Q: Which surface of the target does the nanobody cover? The target is a LysR family transcriptional regulator from Sphingomonas, possibly just one domain of it.

Target sequence: MRDSSASPPTGWTPERQVVFLHWLERTRSATAAAKKAGMSRESAYRLRARDPGGLFALMWHDIMARPWRIHWGHRVRPSL

Starting nanobody: EVQLVESGGGLVQAGGSLRLSCVASGITLGFVDLAWYRQPPGNERDWVATIRDDKTKYADSVKGRFTVSRDNAKNTLYLQMNSLEPEDTATYYCWDMDDEIWGQGTLVTVSS

Predicted starting complex, target first:
Amino acid sequence: MRDSSASPPTGWTPERQVVFLHWLERTRSATAAAKKAGMSRESAYRLRARDPGGLFALMWHDIMARPWRIHWGHRVRPSL
Amino acid sequence: EVQLVESGGGLVQAGGSLRLSCVASGITLGFVDLAWYRQPPGNERDWVATIRDDKTKYADSVKGRFTVSRDNAKNTLYLQMNSLEPEDTATYYCWDMDDEIWGQGTLVTVSS
């Protein structure tokens, strides 16, 4: 059955961005986080690229930079 | 299901060159942040180079000698290594930064 109501937005809504960032932090995987947000990984990268100084991009980079500060446990992250 | 497979390692004399390849499956490399690391025998993995948002960065020890590039048609990341030194001997890995996935590695041995 096709919905005939006013559909919610189909792009990277603010809500989907929050879901993505939440799951990016928990999973450490952009692939998994995009799936949780109902979007493709490639579209997430395109969104990040459209506004590289925006909050989505800054939070993504901050989340993924954190593991290098935890050297114990055999994980090493490069300088960004 | 992201997988990364490195190849192109081998034995080379000091001053020589090699090009390493990292072939990806399960992702499209043109949209991802990737890095090369190396692990010298008996040591921790050291960062070599990063490609992020179309910018490349290199460790000081390899600047001017190593170049990262990608070929989106082949879904492949390359590391061109010139003017190799015995200290470059290591297993080289590519790394998907935003999935934290490593390849199996390819061994490079540089003899004097």

A: The site is mostly helical, running through target L24, A30 to A32, R41, E42, Y45, R46, R48, A49, W60, H61 and M64, with R28, S29 and L80 in loops. Both chains are numbered sequentially, without an antibody numbering scheme. All structures and outcomes here are computed, and none is measured.

Q: What does the nanobody replacement R52→G do in CDR2?

A: The starting design has no reliable docking position, so R52 has no assignable contacts. The mutant ranks worse. It cannot be placed reliably either, leaving the cause unclear.

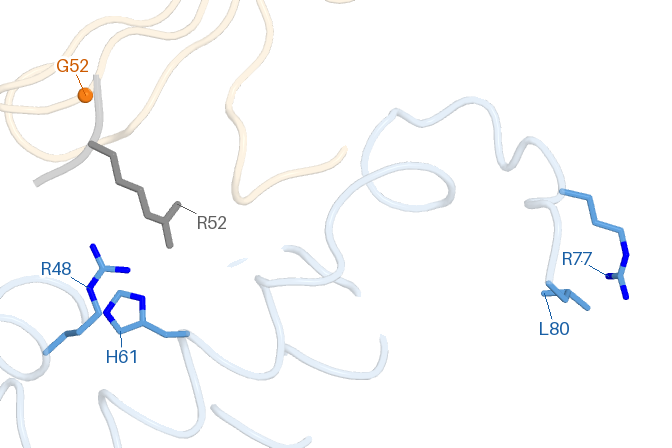
R52→G near target R48, H61, R77 and L80, with the old side chain gray, the new one orange and target residues blue. Only one of the repeated predictions is pictured each time, with dashes for its possible hydrogen bonds; the text counts only contacts that most of the models share.

Q: And V32→T, in CDR1?

A: V32 likewise has no known partners. The mutant ranks better and becomes the parent sequence, the design that later replacements build on and are compared with. It now docks, with T32 grazing target R41 and Y45. A hydroxyl may suit these polar neighbors better than valine's methyl.

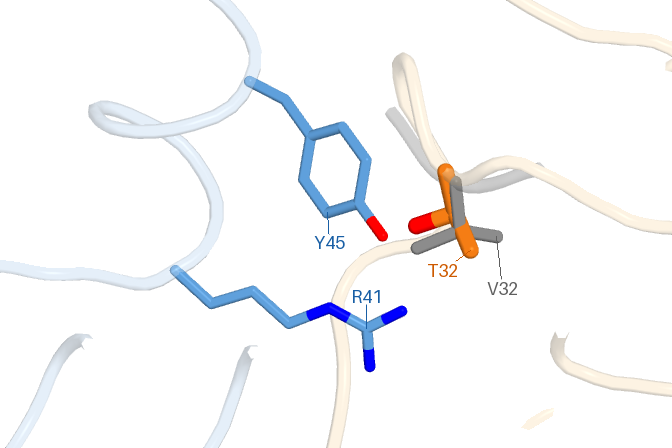
V32→T beside target R41 and Y45.

Q: What about E100→K, in CDR3?

A: E100 lies against target R28 and M64 and forms salt bridges with R28 and R77. The replacement is predicted to impair binding severely. No dependable placement remains, probably because lysine brings positive charge up to two arginines.

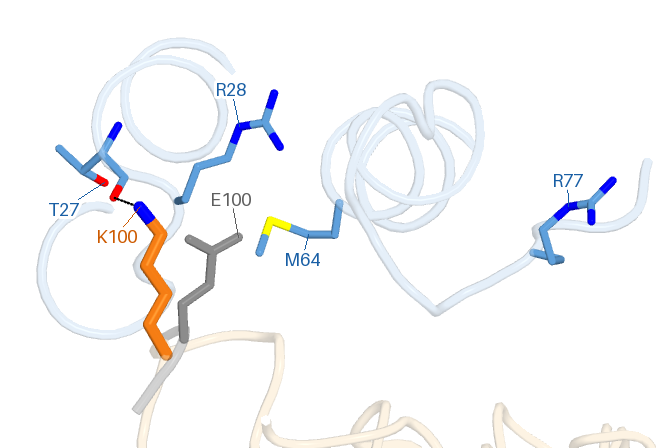
E100→K with target T27, R28, M64 and R77.

Q: How does D98→N fare in the same loop?

A: D98 makes a backbone-to-backbone hydrogen bond with target A30, hydrogen-bonds to and rests on Y45 and W60, and pairs with R48. The modelled interface improves, and N98 joins the parent sequence. The hydrogen bonds and W60 packing persist, while the salt bridge and Y45 packing go. A neutral amide may be easier to bury beside aromatic rings than a charge.

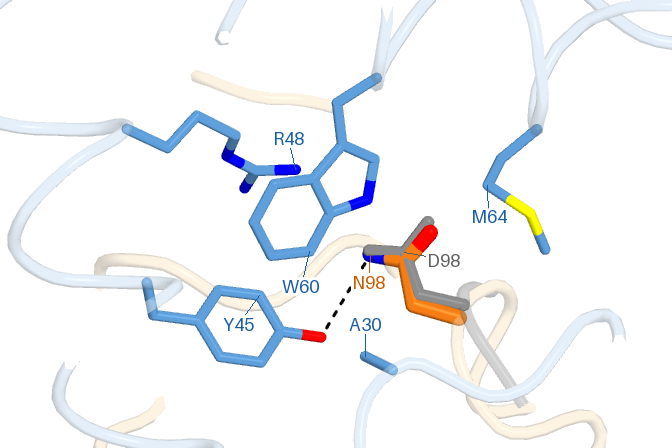
D98→N among target A30, Y45, R48, W60 and M64.

Q: What happens with N98→L?

A: N98 has those hydrogen bonds to target A30, Y45 and W60. This mutant ranks far worse. Its docking becomes uncertain, plausibly because leucine, though similar in size, lacks the side-chain hydrogen bonding that aspartate and asparagine share.

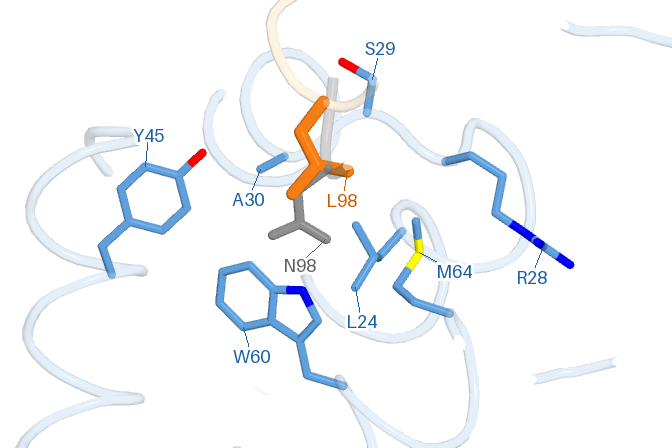
N98→L with target L24, R28, S29, A30, Y45, W60 and M64.

Q: And next door, D99→S?

A: D99 nestles against target S29, A30 and T31, hydrogen-bonding to S29, T31 and the backbone of A30 and T31, and forms a salt bridge with R41. Serine is expected to reduce affinity greatly. The model no longer settles on a placement, suggesting that a short hydroxyl cannot stand in for the carboxylate.

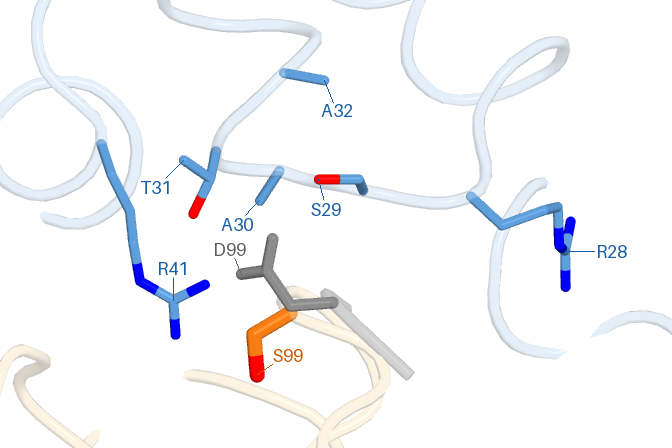
D99→S, overlaid on the parent's pose, with target R28, S29, A30, T31, A32 and R41.

Q: Back in CDR1, what does F31→M do?

A: F31 rests on target Y45 and A49, and its backbone hydrogen-bonds to R48. The replacement is predicted to improve binding and is carried forward. M31 lies against Y45 and R46. Elsewhere, binder T32 gains a hydrogen bond to R41, and binder T28 and W47 meet target E42 and S79, respectively. The flexible side chain may let the loop settle closer.

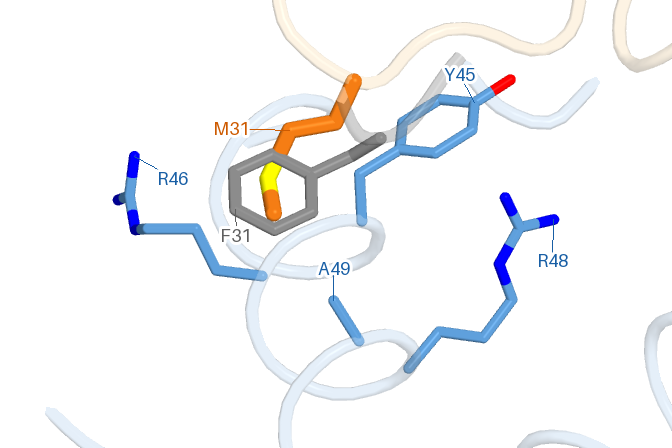
F31→M beside target Y45, R46, R48 and A49.

Q: What about D33→L?

A: This CDR1 aspartate forms a salt bridge with target R48. The modelled interface deteriorates sharply. The nanobody has no trustworthy position, likely because leucine cannot balance the arginine's charge.

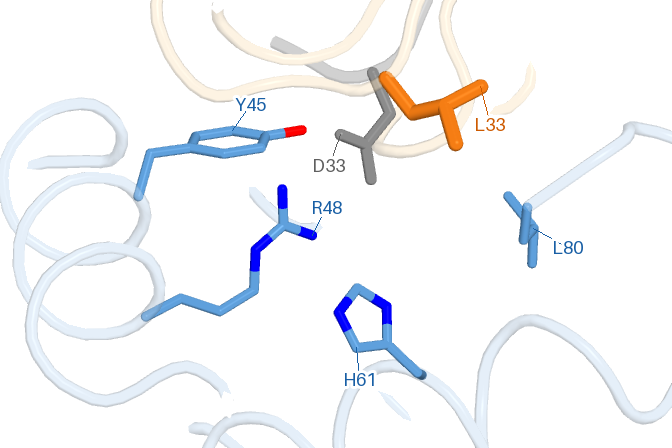
D33→L, overlaid on the parent's pose, with target Y45, R48, H61 and L80.

Q: How does R52→F compare?

A: In the current parent sequence, R52 lies against target H61 and hydrogen-bonds to it. The mutant ranks worse. The nanobody shifts, with F52 on target P78 and binder W95 on target W68, while binder T28 and W47 lose their packing on E42 and S79. The rigid ring may fit poorly in the original arrangement.

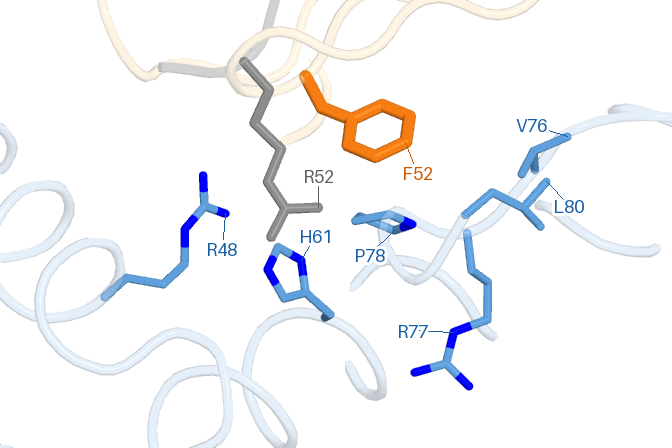
R52→F with target R48, H61, V76, R77, P78 and L80.

Q: And D96→F, in CDR3?

A: D96 makes a salt bridge with target R41. Phenylalanine is predicted to impair binding heavily. No reliable complex emerges, and either lost charge or added bulk could be responsible.

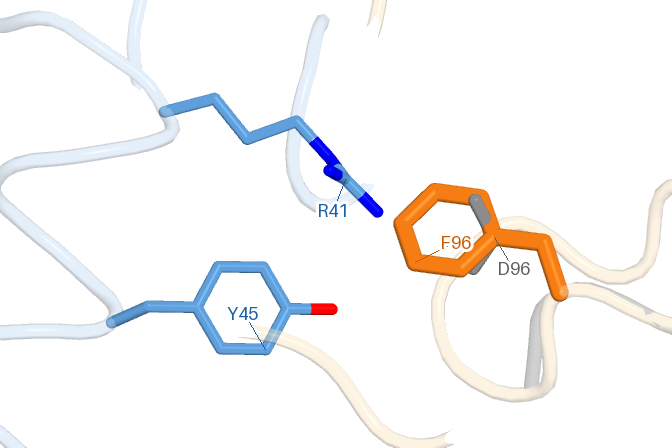
D96→F, overlaid on the parent's pose, near target R41 and Y45.

Q: What does R52→I give?

A: It replaces the same arginine that bonds to target H61. The mutant ranks about the same, and the parent sequence stays. I52 only brushes R48 and H61, so the hydrogen bond seems dispensable. Since glycine and phenylalanine both rank below their parents, size and shape may matter more here.

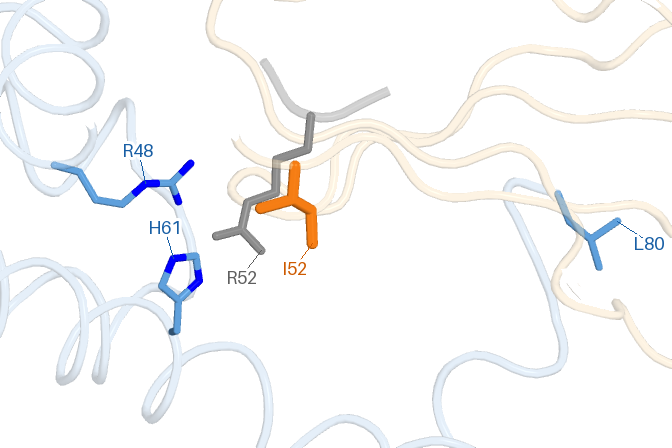
R52→I near target R48, H61 and L80.

Q: What about E100→M?

A: E100 now touches target R28 and M64, with a salt bridge to R28. Methionine is expected to reduce affinity. It keeps only the packing on R28; binder M31 gains target A49, while binder W47 leaves S79. Alongside the larger penalty for lysine, this suggests that negative charge is best here, neutral poorer and positive poorest.

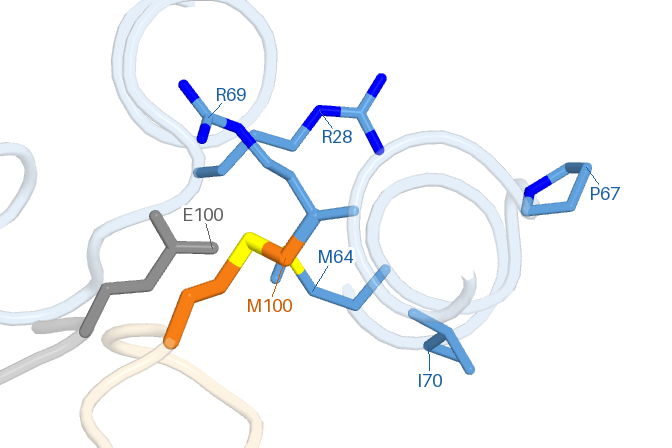
E100→M with target R28, M64, P67, R69 and I70.

Q: And D99→N?

A: D99 still holds its hydrogen bonds along target S29 to T31 and its salt bridge with R41. The mutant ranks far worse. It cannot be docked with confidence, although asparagine nearly matches aspartate's shape. Together with serine, that points to the carboxylate itself, which supplies both charge and two hydrogen-bond acceptors.

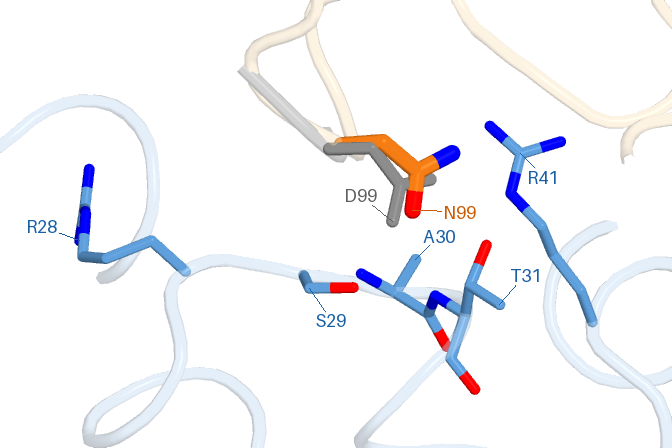
D99→N, overlaid on the parent's pose, with target R28, S29, A30, T31 and R41.

Q: How does T32→I fare?

A: T32 hydrogen-bonds to target R41 and sits against Y45. The modelled interface deteriorates. I32 keeps Y45 but loses the hydrogen bond, and the nanobody moves. Binder D53 gains a hydrogen bond to H61, while binder T28, W47 and N98 lose packing on E42, S79 and Y45, respectively. Threonine outranks both valine and isoleucine, so its hydroxyl probably matters.

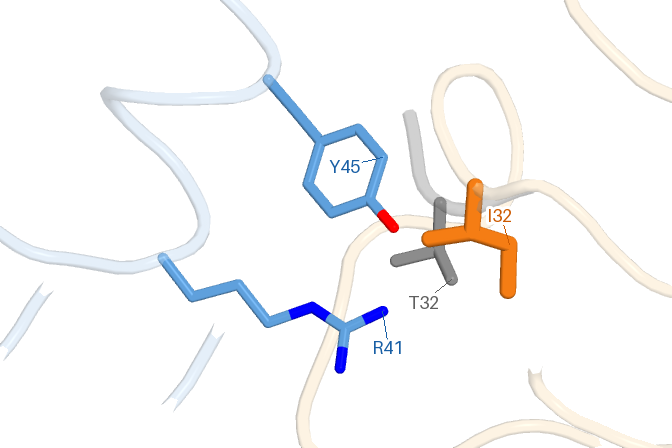
T32→I beside target R41 and Y45.

Q: What happens with I27→F, also in CDR1?

A: I27 leans on target R41. Predicted binding is essentially unchanged, and the parent sequence keeps isoleucine. F27 also leans on R41, and binder D53 gains a hydrogen bond to H61. Either hydrophobic side chain apparently serves.

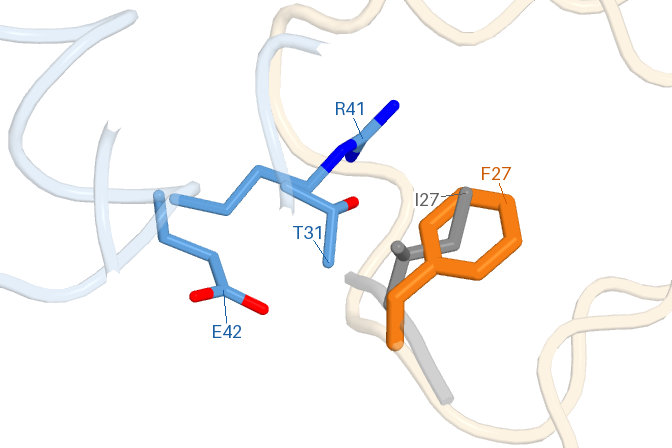
I27→F with target T31, R41 and E42.

Q: And D96→T?

A: D96 is again paired with target R41. The replacement is expected to reduce affinity drastically. Docking becomes unreliable even with this small polar residue, so lost charge explains both position 96 mutants better than bulk does.

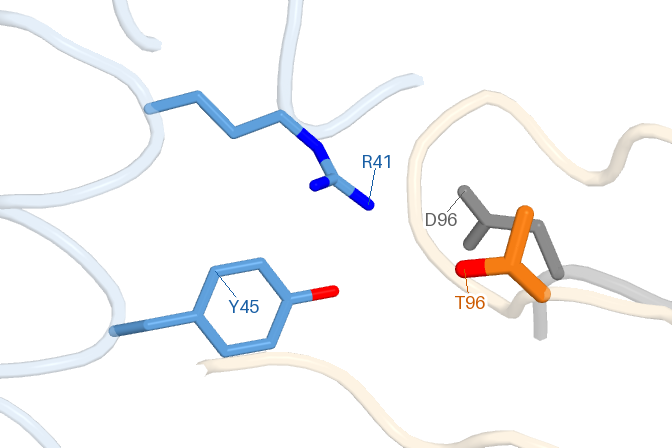
D96→T, overlaid on the parent's pose, near target R41 and Y45.

Q: What does M97→I do in CDR3?

A: M97 rests on target P78 and L80. The mutant ranks far better and becomes the parent sequence. I97 touches only L80, and binder T32 gains packing on R41. A branched side chain might steady CDR3, but the contacts alone do not explain so large a gain.

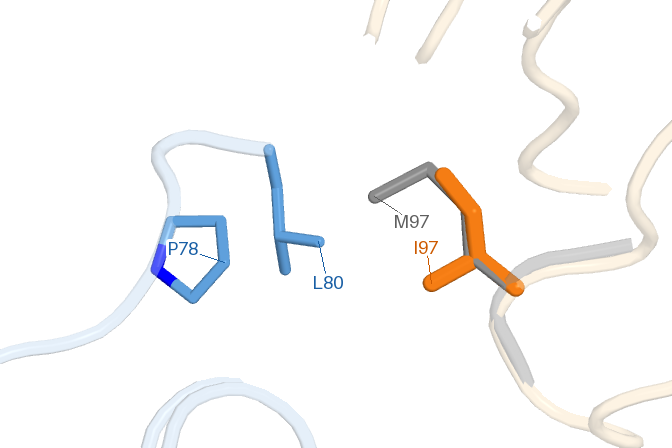
M97→I beside target P78 and L80.

Q: Which design is best overall?

A: It is F31→M + V32→T + M97→I + D98→N, which ranks far better than the start and has a confidently modelled interface.

Its sequence is: EVQLVESGGGLVQAGGSLRLSCVASGITLGMTDLAWYRQPPGNERDWVATIRDDKTKYADSVKGRFTVSRDNAKNTLYLQMNSLEPEDTATYYCWDINDEIWGQGTLVTVSS

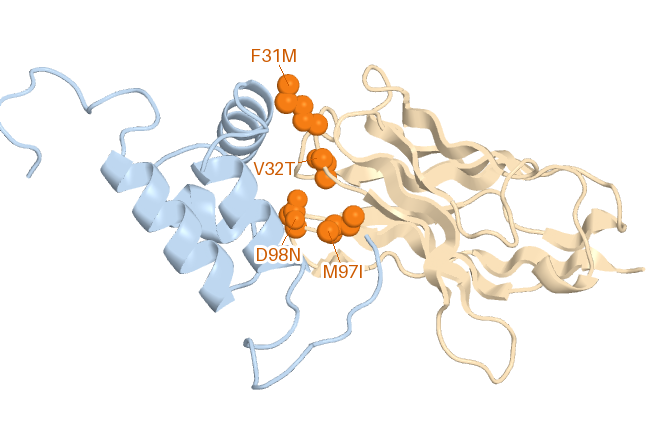
The whole final complex, with the target pale blue, the binder pale orange and side chains that differ from the start as orange spheres.

Q: What does this target want from a binder?

A: The predictions favor acidic side chains facing its arginines: binder D96 and D99 at target R41, D33 at R48, and E100 at R28. Binder D53 also pairs with R48, but is untested. Position 98 differs, preferring a neutral amide that hydrogen-bonds to target Y45 and W60. Position 32 favors threonine, whose hydroxyl reaches R41.

Around this polar core, the models favor methionine at binder 31 against target Y45 and R46, and isoleucine at 97 against L80. Position 27 accepts isoleucine or phenylalanine, and 52 accepts arginine or isoleucine. They disfavor glycine or phenylalanine at 52, purely hydrophobic side chains at 32 or 98, a neutral or especially a positive residue at 100, and losing the carboxylate at 33, 96 or 99.